# A minibinder against the UPF0102 protein C4566_03150

A cysteine sits in a loop between two strands of our target, the UPF0102 protein C4566_03150 from the Parcubacteria group. The site runs from that loop along a lysine-rich strand and across a neighboring helix.

The target sequence: MSKKYYQQNLGRYGEELAKKYYESLGYQVIRQNYRTRYGELDLVVQKGQEILVVEVKTRQGKKFGYGEEIVNQEKLNHIIQTYQILALELKLGTYYEIEICVIELDCSKKSIKRFLV

The starting binder, 68 residues long: MLRVTGRFRPDDPRIDFRPAVEFFIPGPLTDANSAKAADETIDEMGALAGAEMAKYNITLTIEIEPIN

Computed backbone of the complex, before any changes:
């Protein structure tokens, strides 16, 4: 994979890596990149009665360290509104959690971290 | 030859659950081989302890080291 191709597709690679990771944890992917006029849900996964809406943040990082990830209130409102539409469409429950999945990528080191919002 | 190490590290040091995998893949350290290493690490960690890992909001770290 050329460096240019890798960088052009970094965000998409991060989303696919997140999908693979949540599947490895036993979740089923309900939707990926679901869009409405209110916003987009990067990844929606389910395991039993548990539903997670996952915001994927991908960085090409030189340092892997602890950092608090913040979803501002406007983004949170957009996620809530968008999920309500999806839930009606697919007849899902209204109880769910929001997570941020931070993916840090470097050639010799990668990390995947989950944060409950 | 690349040595690949996957480690599941809880943010809470009181959690005594730290599964890890180690394996080797052929070839030099390139972006393509790094991506392959990540895919295989996730597969192996998931098979090893995925259900238990799901219970924690913690970091999977994948380290890829060339060896002679």
């Amino acid at each position: 994979m050329s460096k240019k191709y890798y960088q052009q597709n970094l965000g998409r690679y991060g989303e696919e890596l997140a999908k693979k990771y949540y599947e490895s944890l036993g979740y089923q992917v309900i939707r990926q990149n679901y869009r409405t006029r209110y916003g987009e849900l990067d990844l929606v996964v389910q395991k039993g009665q548990e539903i997670l809406v996952v915001e994927v943040k991908t960085r090409q990082g030189k340092k892997f360290g602890y950092g608090e990830e913040i979803v501002n209130q406007e983004k949170l409102n957009h996620i809530i509104q968008t999920y309500q539409i999806l839930a009606l469409e697919l007849k899902l429950g209204t109880y769910y959690e929001i997570e941020i999945c931070v993916i840090e990528l470097d050639c010799s080191k990668k990390s995947i971290k989950r944060f409950l919002v | 030859m690349l040595r690949v190490t996957g480690r599941f590290r809880p943010d809470d040091p009181r959690i005594d659950f730290r599964p890890a995998v180690e394996f080797f893949i052929p070839g030099p350290l390139t972006d393509a081989n790094s991506a392959k290493a990540a895919d295989e690490t996730i597969d192996e960690m998931g098979a090893l302890a995925g259900a238990e890992m799901a219970k924690y909001n913690i970091t999977l770290t994948i380290e890829i080291e060339p060896i002679n």

The binder's third strand paired with the target's strand, its first helix lay by target C107, Y13 and K20, and its second helix met target Y21 and L25. Every structure and binding effect here came from computation, and none was measured. A script made each mutant from the current lead, at first the starting binder, and all edited positions are the binder's.

## The periphery and the strand's edge

We began with R18N, in a loop where the arginine had no lasting contact with the target. The edit was predicted to be tolerated. The asparagine had none either, so there was probably little at stake.

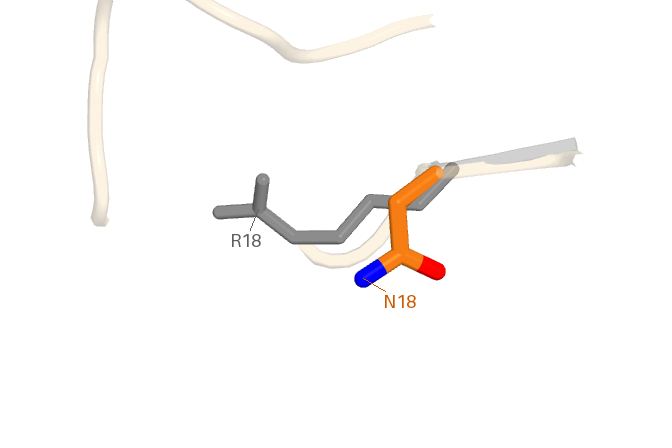
R18N, with no target residue near enough to draw; in the close-ups, the old side chain is gray, the new one orange and the target's residues blue. The close-ups each come from a single predicted structure, whose polar contacts are dashed; the discussion ignores those that don't recur across predictions.

E63Q changed a third-strand glutamate that lay against target K109. This mutant ranked level with the current lead. Glutamine rested on the same lysine, suggesting that the contact did not need a negative charge.

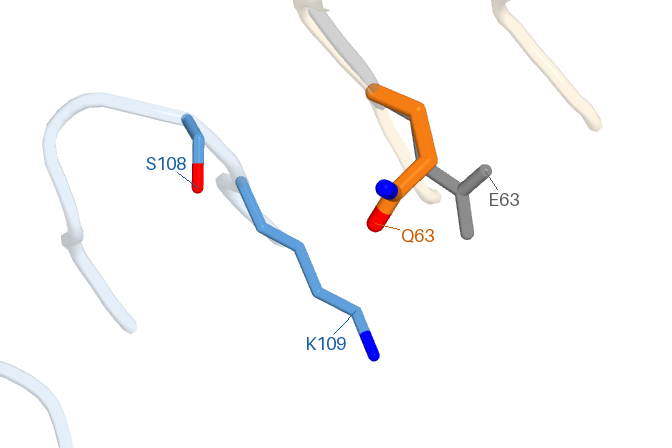
E63Q beside target S108 and K109.

## The second helix and the paired strands

A51E replaced a second-helix alanine that only grazed target L25. It was predicted to boost binding, and became the current lead. The glutamate brushed target K47, but so faint a contact did not explain the gain.

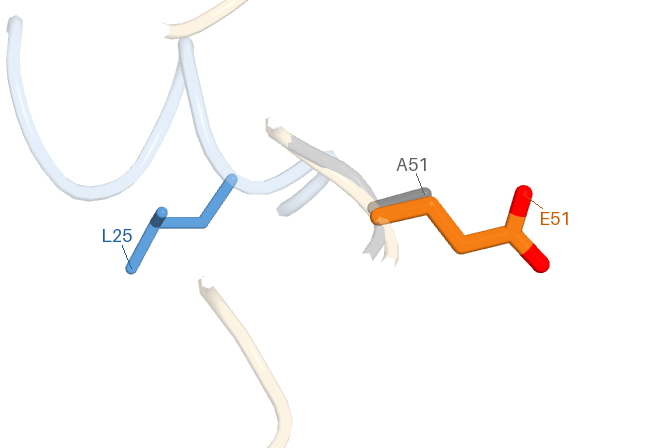
A51E with target L25.

Next came I58G, in the third strand, where isoleucine made glancing contact with target Y21, I112 and K113. The mutant ranked higher and took over as the current lead, now carrying A51E/I58G. The glycine formed a backbone-to-backbone hydrogen bond with target R114. Binder I42 gained packing on target I112, and binder N57 met target F115 and hydrogen-bonded to the backbone of L116, although binder A54 lost its packing on target L25. Glycine is usually a poor strand former, but here shedding a branched side chain may have let the strands pair further along.

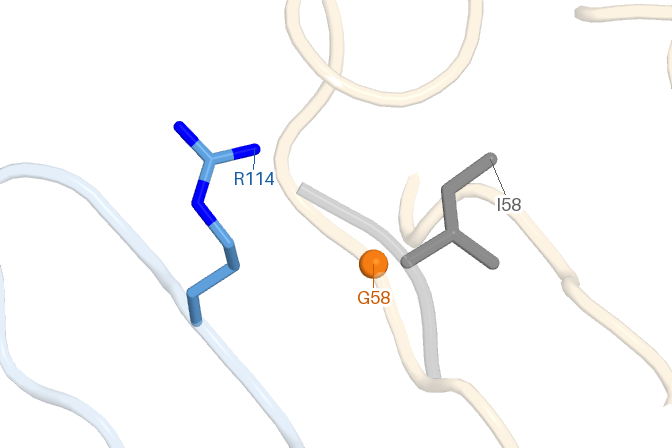
I58G with target R114.

G50R put arginine in place of a second-helix glycine that lightly touched target S24 and L25. It was a far poorer predicted binder. No reliable binding arrangement emerged, perhaps because the two helices approached too closely to admit a side chain.

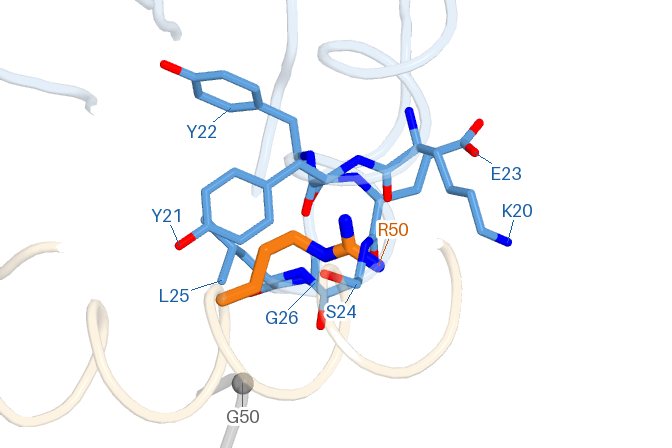
G50R laid onto the earlier design's pose, facing target K20 through G26.

In T61E, the residue replaced was a strand threonine resting on target K109. Predicted binding was essentially unchanged. The glutamate merely skimmed target K110 and S111, so the threonine's packing seemed dispensable.

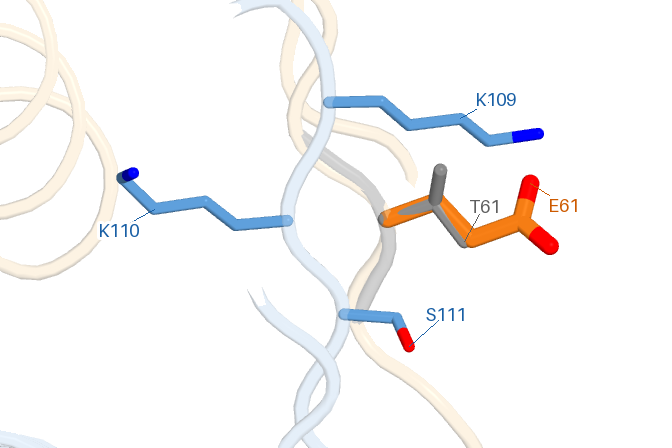
T61E near target K109, K110 and S111.

A35G removed a first-helix methyl group that sat against target Y13. The mutant ranked about the same. Glycine kept only light contact with target Y13 and K110, implying that this small patch contributed little.

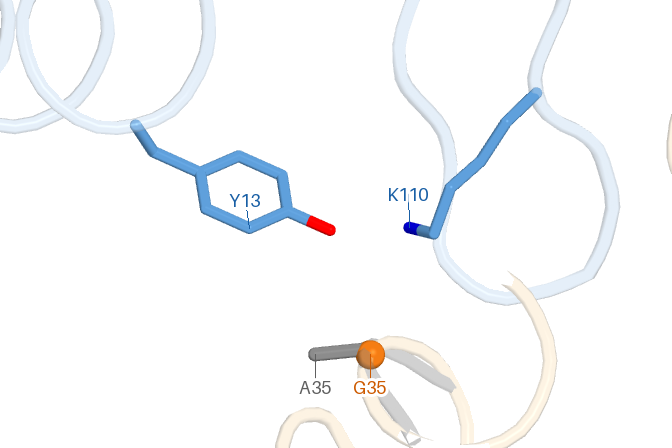
A35G with target Y13 and K110.

G50M returned to the glycine beside target S24 and L25. The edit was predicted to be severely damaging, and again the binder could not be placed with confidence. Methionine is uncharged and flexible, so bulk looked a likelier culprit than charge.

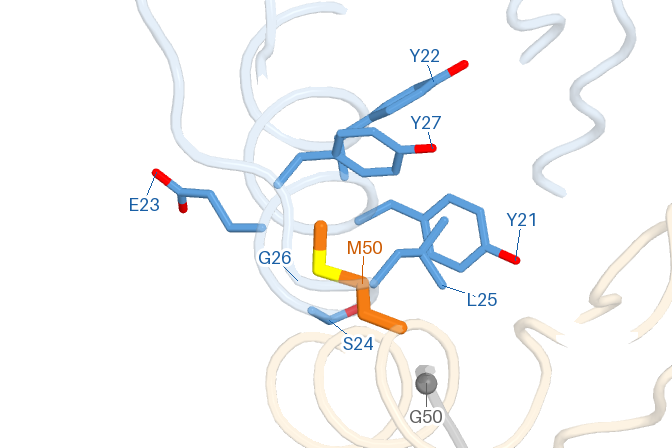
G50M laid onto the earlier design's pose, facing target Y21 through Y27.

I62Q altered a strand isoleucine that packed on target K110 and shared a backbone hydrogen bond with it. This mutant ranked far lower. The binder adopted a different pose, with the glutamine against target F115. The hydrophobic side chain had probably helped hold the strand in place, a job for which a polar amide is poorly suited.

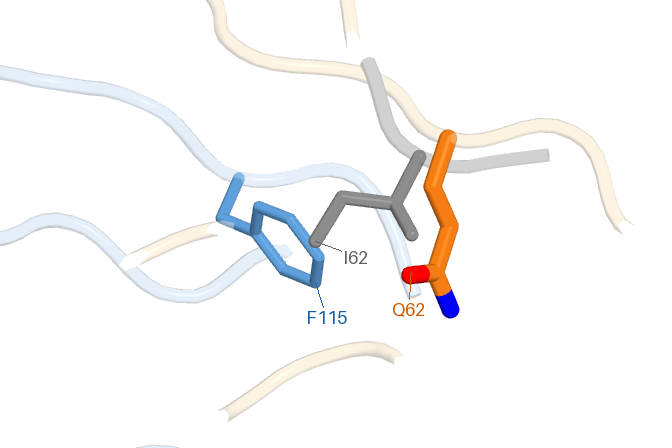
I62Q with target F115, the old binder laid onto the new pose.

E51R reversed the charge of the glutamate that brushed target L25 and K47. The reversal was predicted to be tolerated, and the current lead kept its glutamate. Arginine just reached target L25. With opposite charges faring alike, attraction to target K47 was an unlikely source of the earlier gain.

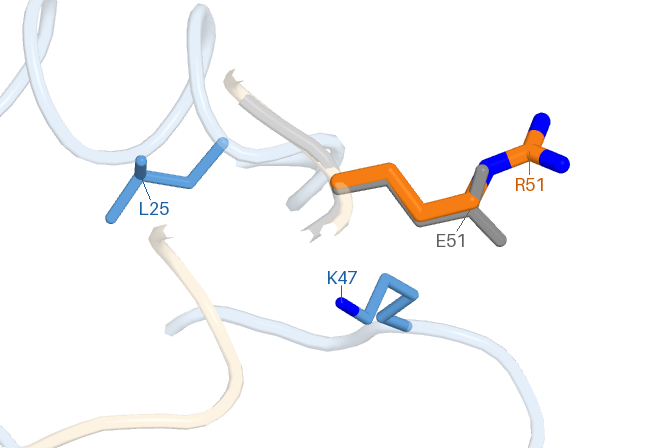
E51R with target L25 and K47.

## The cysteine loop and the strand's far end

T30S trimmed a loop threonine at the fringe of target C107. The ranking hardly moved. Serine grazed the cysteine just as lightly, so the missing methyl group apparently mattered little.

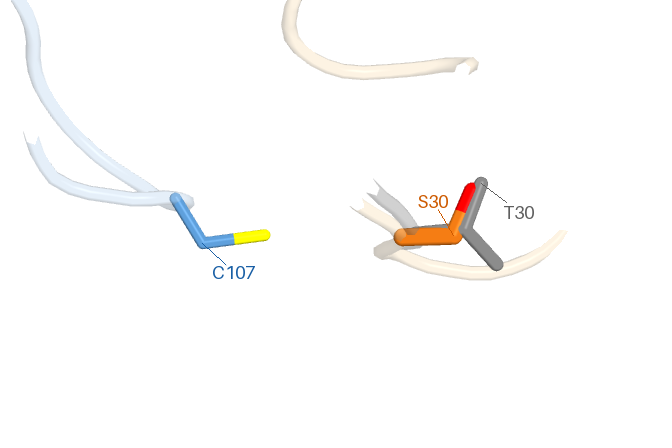
T30S beside target C107.

Y56H changed a loop tyrosine whose backbone hydrogen-bonded to target R114. The mutant was neither a better nor a poorer predicted binder. Histidine made only marginal contact with that arginine, suggesting that the bond was expendable.

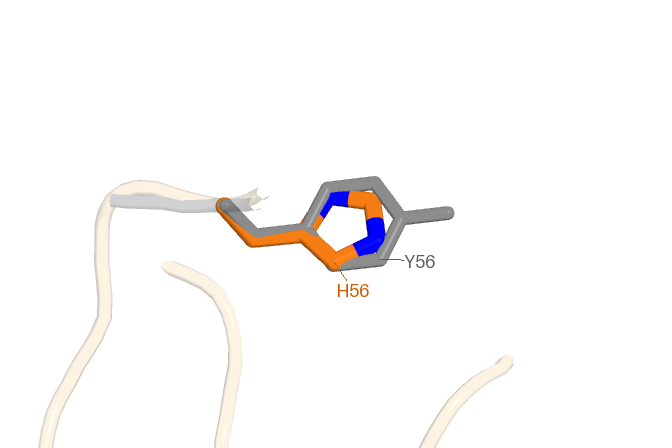
Y56H, with no target residue near enough to draw.

S34V replaced a first-helix serine that nestled against target C107 and hydrogen-bonded to both its backbone and target K110. The edit was predicted to diminish binding. Valine packed on target K110, but has no hydroxyl to make those bonds. Binder L29 also lost its packing on target C107 and S108, as did binder I62 on target K110. The small polar side chain had probably anchored this whole corner.

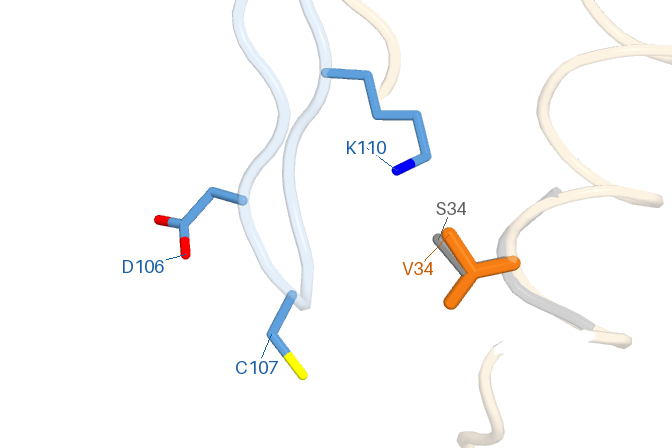
S34V among target D106, C107 and K110.

D31A removed the charge from a first-helix aspartate that skirted target C107. This mutant ranked on a par with the current lead. Alanine skirted the cysteine too, and the carboxylate seemed to have added little.

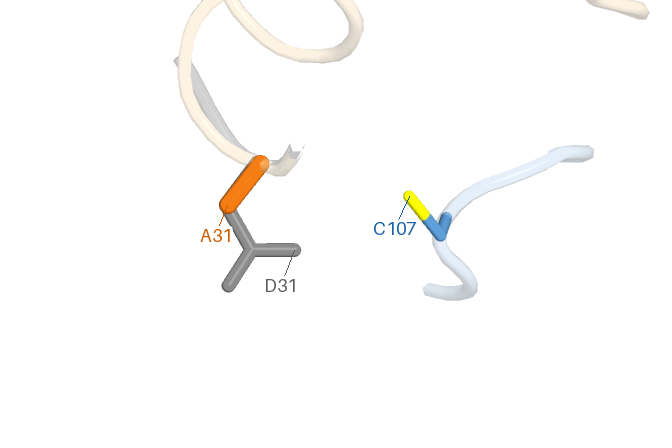
D31A beside target C107.

N57L swapped out the loop asparagine that lay on target F115 and hydrogen-bonded to the backbone of L116. Its predicted effect was neutral. Leucine leaned on target R114 instead, and binder A54 regained target L25. Meanwhile, binder Y56 lost its bond to target R114 and binder I62 its packing on target K110. The gains and losses may have roughly cancelled.

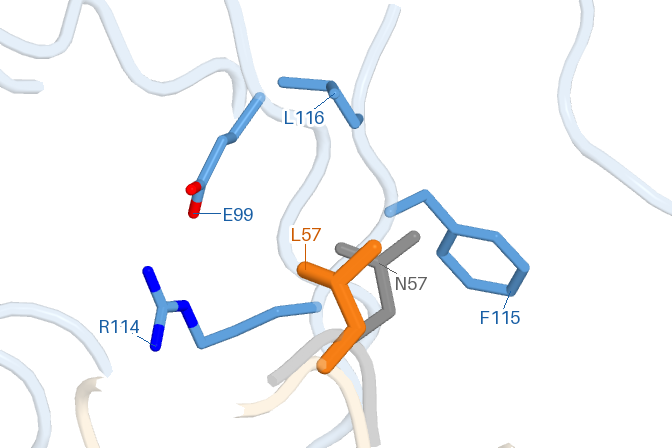
N57L with target E99, R114, F115 and L116.

E63R revisited the glutamate lying against target K109. It, too, was predicted to be tolerated. Arginine still packed there despite bringing like charges together. Negative, neutral and positive side chains had now fared alike, which pointed to packing largely indifferent to charge.

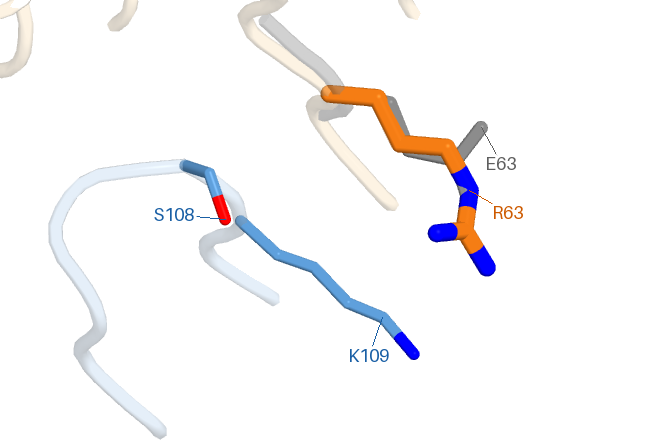
E63R beside target S108 and K109.

## The binder's sheet and the target's helix

P10A changed a first-strand proline with no persistent target contact. The mutant ranked much as the current lead did. Alanine also stayed clear of the target, and the backbone bond from binder Y56 to target R114 disappeared, another hint that it was optional.

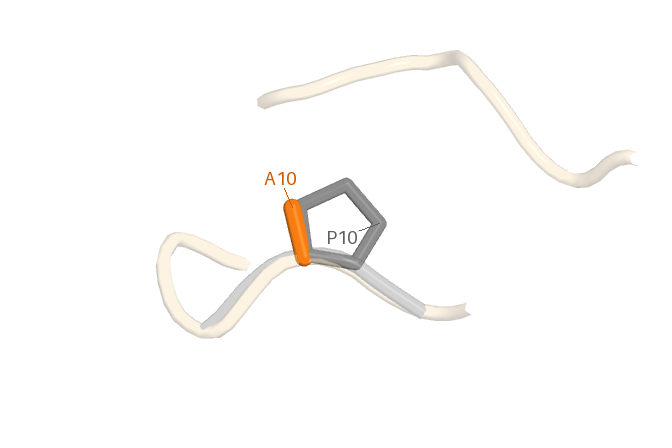
P10A, with no target residue near enough to draw.

L60R replaced a third-strand leucine that packed on target Y21 and paired through its backbone with target I112. It was predicted to diminish binding sharply. Arginine kept both contacts, and binder A54 gained packing on target L25. However, binder I42 came away from target Y21 and I112, and binder M53 from target Y21. A long, charged side chain had likely disrupted the hydrophobic cluster around that tyrosine.

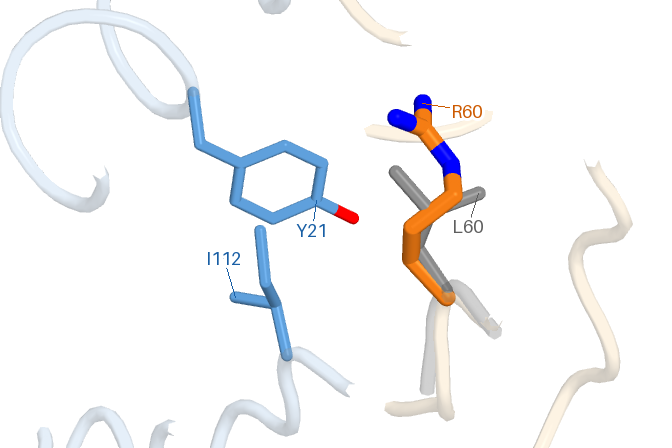
L60R with target Y21 and I112.

G50A added just a methyl group to the glycine next to target S24 and L25. The mutant ranked far lower. As with arginine and methionine, no dependable pose was found. Alanine normally suits a helix, so the simplest inference was that this spot had no room for any side chain.

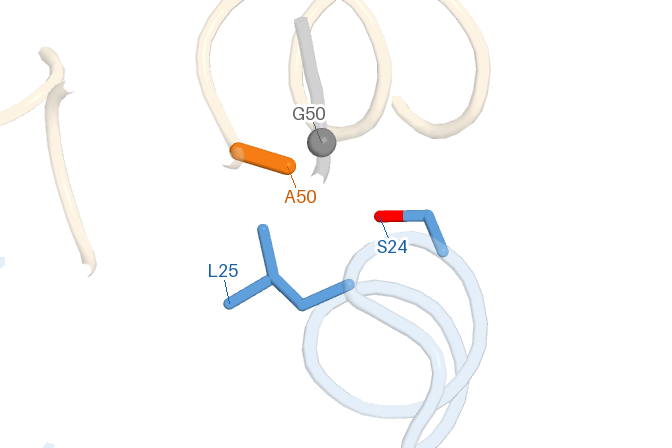
G50A with target S24 and L25.

## The whole interface

The best design carried A51E/I58G. It ranked far higher than the starting binder, with a confidently predicted interface.

Its sequence: MLRVTGRFRPDDPRIDFRPAVEFFIPGPLTDANSAKAADETIDEMGALAGEEMAKYNGTLTIEIEPIN

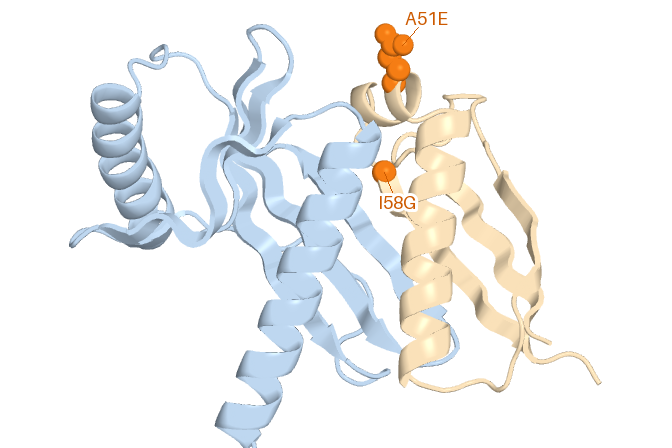
The final complex, with the target pale blue, the binder pale orange and the side chains that differ from the start as orange spheres.

So what did this target want? The predictions favored a binder strand paired with target S108, K110, I112 and R114, with glycine preferred to isoleucine at binder position 58. They favored hydrophobic side chains at binder 60 and 62, with L60 joining binder I42 and M53 around target Y21. At the cysteine loop, they favored a small hydrogen-bonding residue, binder S34. Facing target S24 and L25, they favored glycine at binder 50, where the modelled contact looked trivial and yet every replacement was severely damaging.

Binder 51 did better with glutamate than alanine, and about equally with arginine, for reasons the contacts left open. Binder 30, 31, 35, 56, 57, 61 and 63 accepted the edits tried. The modelled salt bridges from binder D43 to target K20 and binder D11 to target K113 went untested. Above all, the predictions argued against a side chain at binder 50, polar or charged residues at 60 and 62, and giving up the hydroxyl at 34.